The target was a PepSY domain-containing protein from Alphaproteobacteria.

Target sequence: MTRILALALALALPATAFASSDDYGLTTERMTEIRTKLTAEGYEVRKIEMEDGMIEAYVLKDGQRLEIYLDAALNVVRTKVDD

Starting nanobody, numbered sequentially along the chain: EVQLLESGGGLVQAGDSLRLSCAASGRTSHIAAMGWFRQAPGKEREFVAAILWSSGSTYYADSVKGRFTISRDNAKNTVYLQMNSLKPEDTAIYYCAAEDPFEPDDDDPDVPKIYWGQGTQVTVSS

Co-folded model of the target and the binder:
């Protein structure tokens, strides 16, 4: 059964990357775009995932952990300090 | 493995222009973004500019917007940084960077591998 999942992964060439979802927001291209955007804004991006239909980025800035929530257009809708 | 070779650094006067180049070689088919960071003495490395490989979208640090332009040559796997209206504050070692989103970082599997060049010195005298 694991081989069947790997076959589905092969249909999404190159699906072995960090992309966790093939919905509207989290292709490998999309994750690169999000990471680059947040890096340009001064964040160190630690992880990107989908959470309840929204893009959630775990980032560091000035030693502080933050969670940034983005909509499908990559607008920041919420920022949470993660203490 | 990806190798990055920067060129174009040097000593210039305030107000001058420079153009940096970074050529990628090796296993380049997975590179999704390339860009530039810089590090001044005693400071942390900071983002300067990046270009997404497939879309061509560009991103800039606020401190360089309107003065620096990043571009790419698709055929040569090369990015350029045109630096206009240089200021003494732009003095730094400039590092080329390339992201491979299909390869995890050696130390943190949640982040992609970043390849770095050796750096090129830009010095802007007043």
């Amino acid at each position: 059964m694991t081989r069947i999942l790997a076959l589905a992964l092969a249909l999404a060439l190159p699906a072995t990357a960090f992309a966790s979802s093939d919905d509207y927001g989290l292709t490998t291209e999309r994750m690169t775009e999000i990471r680059t955007k947040l890096t340009a804004e001064g964040y160190e991006v630690r992880k990107i995932e989908m959470e309840d239909g929204m893009i959630e980025a775990y980032v560091l800035k000035d030693g502080q952990r933050l969670e940034i929530y983005l909509d499908a257009a990559l607008n920041v809708v919420r920022t949470k300090v993660d203490d | 493995e990806v190798q990055l070779l920067e060129s174009g650094g040097g000593l210039v006067q305030a107000g001058d222009s420079l153009r940096l180049s970074c050529a990628a070689s090796g296993r380049t088919s997975h590179i999704a973004a390339m860009g530039w960071f810089r590090q001044a003495p005693g400071k942390e490395r900071e983002f300067v500019a990046a270009i997404l490989w497939s879309s061509g979208s560009t991103y800039y640090a606020d401190s360089v917007k309107g003065r620096f332009t990043i571009s790419r040559d698709n055929a040569k796997n090369t990015v350029y940084l045109q630096m206009n209206s240089l200021k003494p504050e732009d003095t730094a070692i400039y590092y080329c960077a390339a992201e491979d989103p299909f390869e995890p970082d050696d130390d943190d599997p949640d982040v992609p591998k970043i390849y770095w060049g050796q750096g090129t010195q830009v010095t802007v005298s007043s």

All structures and changes in binding described here were predicted, not measured.

In round 1, with Ala33→Leu/Leu52→Phe/Val111→Pro in place, predicted binding was far weaker than for the parent, meaning the best design so far. No reliable pose emerged. The binder's Ala33 (CDR1) had grazed target Thr32 and Thr36, Leu52 (CDR2) had packed on target Glu33 and Thr36, and Val111 (CDR3) on target Arg46. Larger side chains may have crowded the target helix, or proline may have distorted CDR3, but the effects could not be separated.

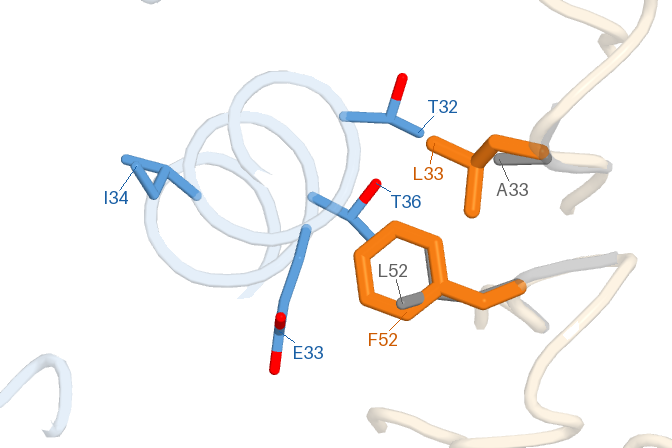
Leu52→Phe and Ala33→Leu overlaid on the parent's pose near target Thr32, Glu33 and Thr36, with old side chains gray, new ones orange and target residues blue. These views use one predicted model apiece and draw its polar contacts as dashes; the discussion ignores those that don't recur across predictions.

Round 2 tested Ser54→Asp/Tyr59→Trp/Pro101→Arg, which was classed as strongly affinity-reducing in the prediction. In the parent, Ser54 had hydrogen-bonded to target Glu29, Tyr59 had lain against target Thr36 and Lys37, and Pro101 against target Thr28. Placing aspartate beside a glutamate risked repulsion, although without a trustworthy model no single mutation could be blamed.

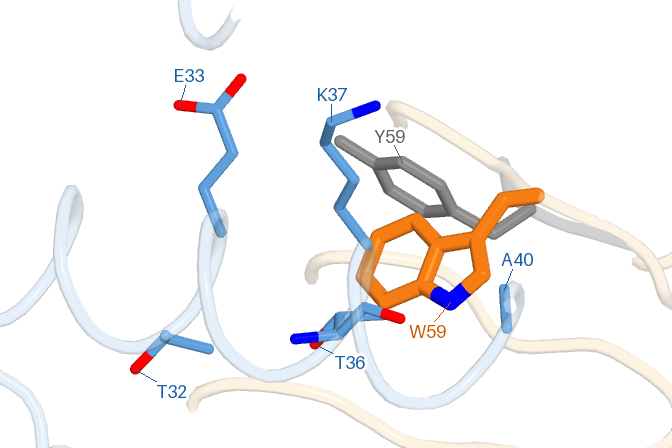
Tyr59→Trp overlaid on the parent's pose near target Glu33, Thr36, Lys37 and Ala40.

Round 3, Ala50→Ser, was a large predicted regression from the parent. This CDR2 alanine had only brushed target Thr36, yet the mutant could not be placed with confidence. So light a contact did not explain the loss, though a hydroxyl may have been hard to accommodate in a sheltered spot.

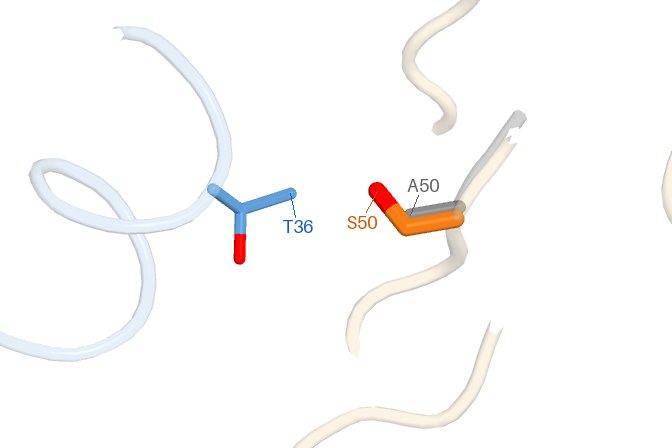
Ala50→Ser beside target Thr36.

Judged against the parent, Asp108→Trp in round 4 conferred essentially no change in modelled binding. The CDR3 salt bridge to target Arg46 gave way to tryptophan packing on the same arginine. The pose shifted, and the binder's Glu99 gained a salt bridge to target Arg35, so the new contacts may have offset the lost one. The parent was retained.

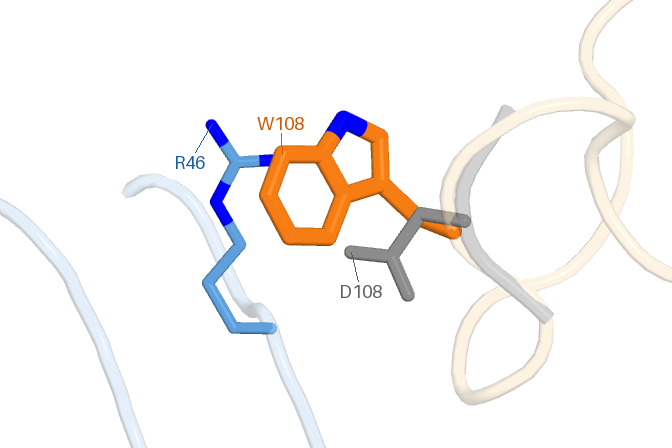
Asp108→Trp beside target Arg46.

In round 5, the binder with Asp110→Leu was predicted to underperform the parent. The CDR3 aspartate had rested against target Lys47. In a shifted pose, leucine made only glancing contact with target Arg46 and the greasy N-terminal stretch from Leu7 to Leu11, apparently a poor exchange.

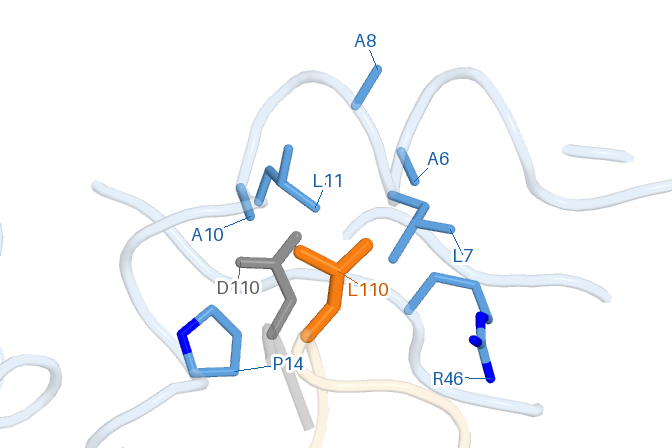
Asp110→Leu near target Leu7, Ala8, Ala10, Leu11 and Arg46, with the parent overlaid on the new pose.

With Pro112→Ile in round 6, computed binding was much weaker than the parent's, and no dependable pose remained. The proline had packed against target Phe18 and Arg35. Isoleucine is also hydrophobic, so the loss suggested that the ring's shape or its restraint of the CDR3 backbone mattered.

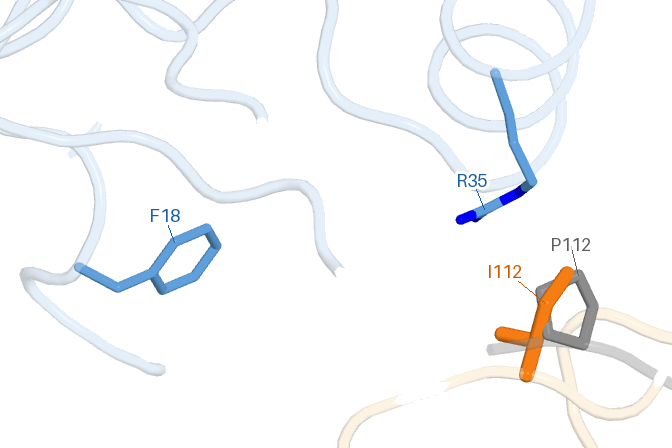
Pro112→Ile beside target Phe18 and Arg35.

Round 7's Pro104→Ile was predicted to be affinity-reducing. Proline had contacted target Phe18, whereas isoleucine met target Ala12 in an altered pose. Here too, removing a proline may have loosened CDR3.

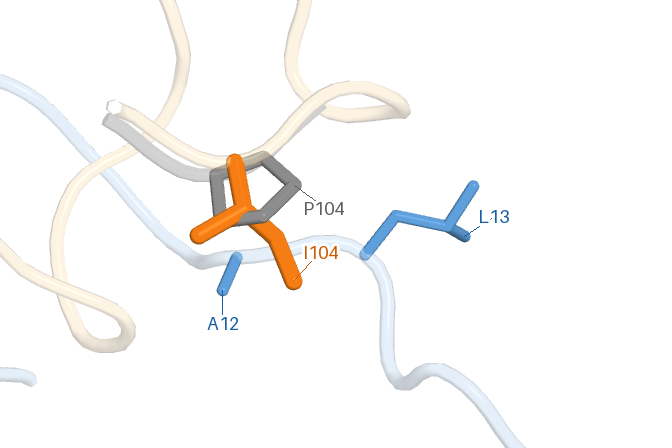
Pro104→Ile near target Ala12 and Leu13, with the parent overlaid on the new pose.

Round 8, Ala32→Gly, was a predicted improvement on the parent. The CDR1 alanine had packed on target Thr32, which glycine hardly reached. The pose shifted, however, and the binder's Glu99 gained packing on that threonine. Glycine may have let the loops settle differently against the helix. This design became the parent.

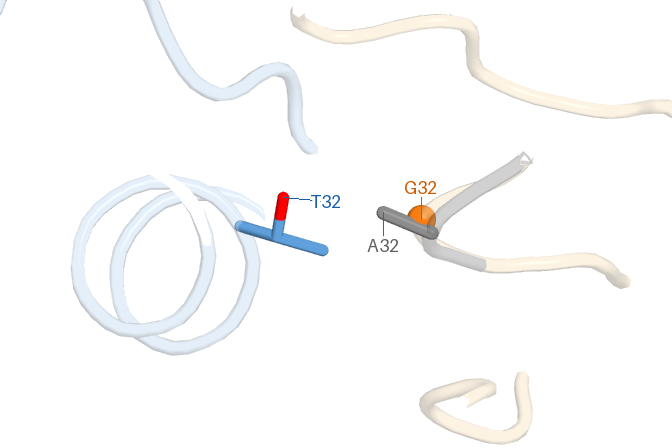
Ala32→Gly beside target Thr32, with the parent overlaid on the new pose.

In round 9, Ala33→Met/Leu52→Ile/Ser57→Arg conferred improved predicted binding relative to that parent. The binder's Ser57 (CDR2) had lacked a steady partner, but arginine formed a salt bridge with target Glu33. Ile52 kept leucine's contacts with target Thr32 and Thr36 while releasing Glu33, and the binder's Met33 touched those threonines as lightly as alanine had.

Elsewhere in the binder, Tyr59 left target Ala40 and gained packing and a hydrogen bond with target Glu33, while Glu99 paired with target Arg35. The added charge pairing was a plausible reason for the gain, but no mutation was isolated. All three were carried forward.

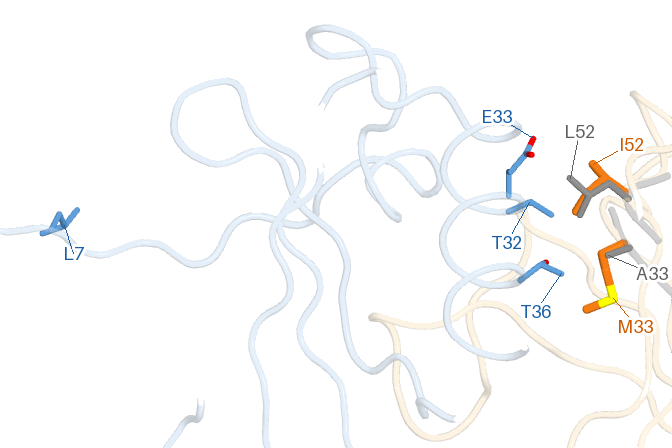
Leu52→Ile and Ala33→Met near target Thr32, Glu33 and Thr36.

The binder with Ile52→Leu/Glu99→Pro, in round 10, fell far short of the parent in predicted binding and had no credible pose. Ile52 had packed on target Thr32 and Thr36. Glu99 (CDR3) had packed on and hydrogen-bonded to target Thr32, besides forming the Arg35 salt bridge. Leucine had been tolerated at position 52 in earlier designs, making proline, which cannot supply those polar interactions, the likelier cause.

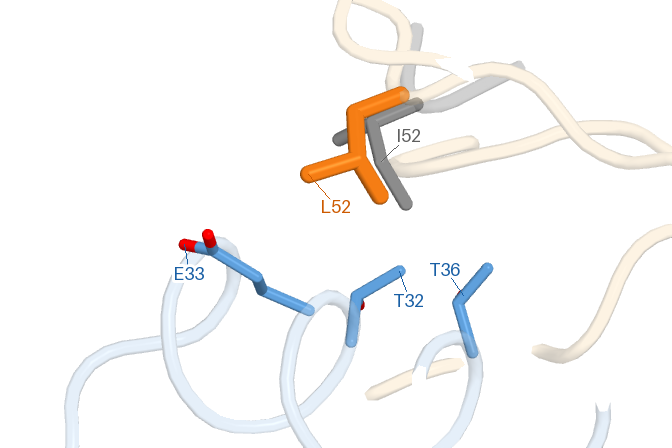
Ile52→Leu beside target Thr32, Glu33 and Thr36.

With Phe102→Leu in round 11, expected binding was about the same as the parent's. The CDR3 phenylalanine had packed on target Thr28, while leucine only skimmed it, suggesting that the ring contributed little. The parent stayed.

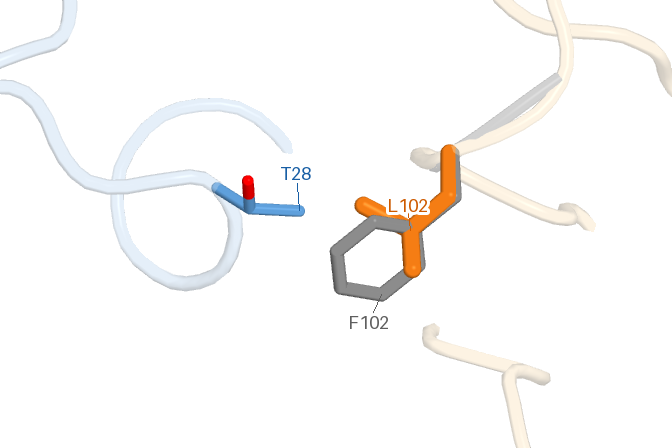
Phe102→Leu beside target Thr28.

Round 12 combined Ile52→Val/Phe102→Leu and was computed to be affinity-enhancing. Valine kept the contacts with target Thr32 and Thr36 and added Glu33, while Leu102 again only skimmed target Thr28. As the pose shifted, the binder's Ser55 gained a hydrogen bond to target Glu33, Tyr59 regained target Ala40, and Ser54 lost its hydrogen bond to target Glu29.

Since Phe102→Leu alone had been neutral, valine probably drove the gain, perhaps because its smaller size seated CDR2 better on the helix. Both mutations entered the parent.

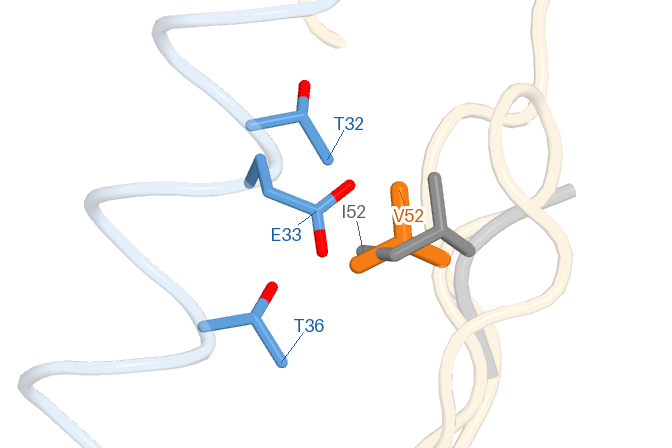
Ile52→Val beside target Thr32, Glu33 and Thr36.

Round 13, Gly32→Glu, brought no real predicted change from the parent. Where glycine had scarcely met target Thr32, glutamate packed on it and on target Glu29. The binder's Glu99 and Leu102 gained packing on target Arg35 and Thr28, respectively, but Val52 lost target Thr32. A long side chain evidently could fit without helping, and glycine was kept.

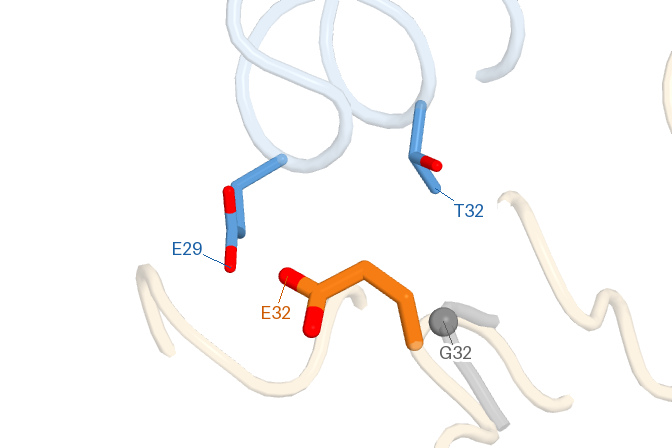
Gly32→Glu beside target Glu29 and Thr32.

Judged against the same parent, Gly32→Thr in round 14 diminished modelled binding. The new threonine packed on and hydrogen-bonded to the target's Thr32, while the binder's Glu99 lost its packing there. Given that glutamate had fitted, branching close to the backbone seemed a likelier problem than size. The added hydrogen bond did not compensate.

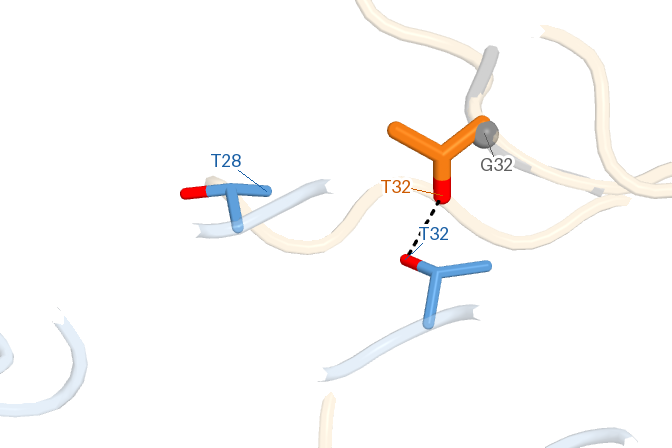
Gly32→Thr in the binder beside target Thr28 and Thr32.

In round 15, the binder with Asp110→Val roughly matched the parent in predicted binding and was not adopted. Aspartate's contact with target Lys47 was replaced by a faint one with Arg46, and the binder's Tyr59 lost target Ala40. The charge thus appeared dispensable, and the earlier setback with leucine, in a different parent, may have reflected its shifted pose.

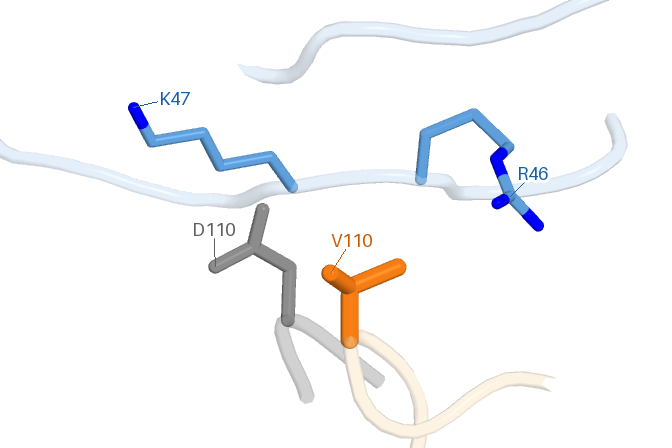
Asp110→Val beside target Arg46 and Lys47.

With Gly32→Ser/Tyr59→Ile/Val111→Thr in round 16, predicted binding was far weaker than the parent's, and no convincing pose was found. The binder's Tyr59 had spanned target Glu33, Thr36, Lys37 and Ala40 and hydrogen-bonded to Glu33, a role isoleucine was ill suited to fill. Yet hydroxyls also arrived at Gly32, near target Thr32, and at Val111, which had packed on target Arg46, so the cause remained unresolved.

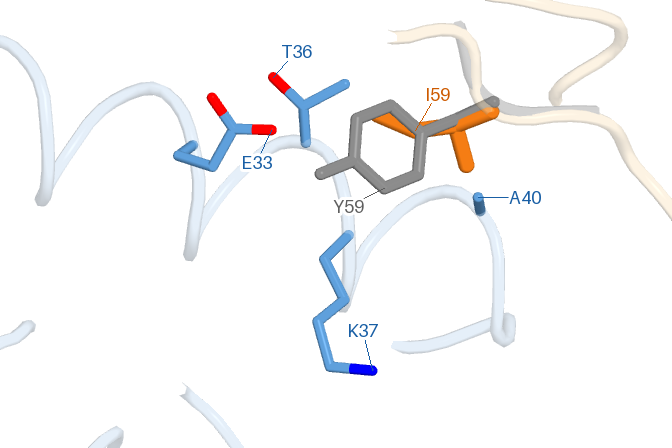
Tyr59→Ile overlaid on the parent's pose near target Glu33, Thr36, Lys37 and Ala40.

Round 17's Leu102→Asn was classed as affinity-neutral in the prediction and was not kept. Both side chains only grazed target Thr28, suggesting a permissive position. The binder's Glu99 lost its packing on target Thr32 without evident cost, so that contact alone was unlikely to explain the results at binder position 32.

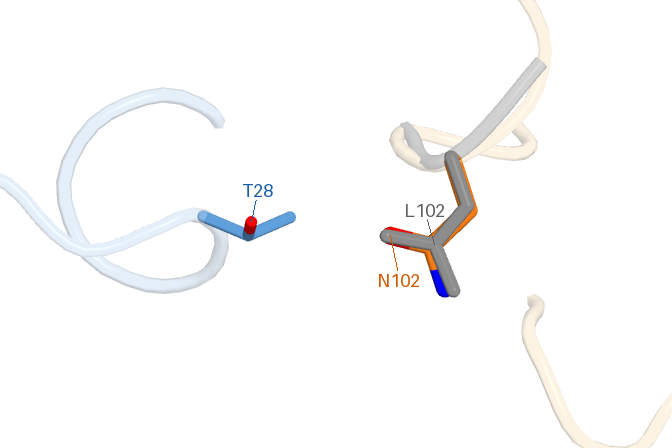
Leu102→Asn beside target Thr28.

The best design overall came from round 12 and carried Ala32→Gly/Ala33→Met/Leu52→Val/Ser57→Arg/Phe102→Leu. It had a confidently modelled interface and was predicted to bind far better than the starting nanobody.

Final sequence: EVQLLESGGGLVQAGDSLRLSCAASGRTSHIGMMGWFRQAPGKEREFVAAIVWSSGRTYYADSVKGRFTISRDNAKNTVYLQMNSLKPEDTAIYYCAAEDPLEPDDDDPDVPKIYWGQGTQVTVSS

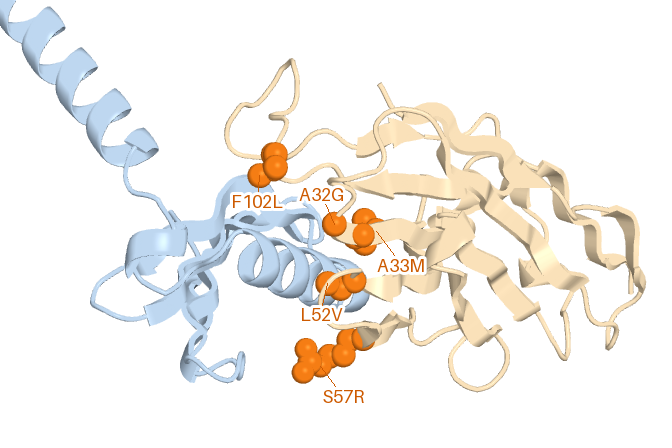
The whole final complex, with the target pale blue, the binder pale orange and side chains differing from the start shown as orange spheres.

Taken together, the predictions favored a binder seated along the target helix from Thr28 to Ala40. They favored a compact hydrophobic residue at binder position 52, best valine, against target Thr32, Glu33 and Thr36. Target Glu33 was met by a positive charge from Arg57 and hydroxyls from Ser55 and Tyr59, whose ring also covered the helix. An acidic Glu99 served target Thr32 and Arg35. Framework Phe37 and Phe47 packed on target Thr39, Phe47 also reaching Ala40, although neither was mutated.

The predictions also favored keeping Ala50, Pro104 and Pro112, with glycine or glutamate at binder position 32. Position 102 accepted aromatic, aliphatic and polar side chains, and the acids facing target Arg46 and Lys47 could each be replaced, Asp108 by tryptophan and Asp110 by valine. The substitutions to avoid were threonine at 32, serine at 50, leucine at 110 and isoleucine at 104 or 112. Replacing Tyr59 or Glu99 also looked risky, though that evidence came only from combined mutations.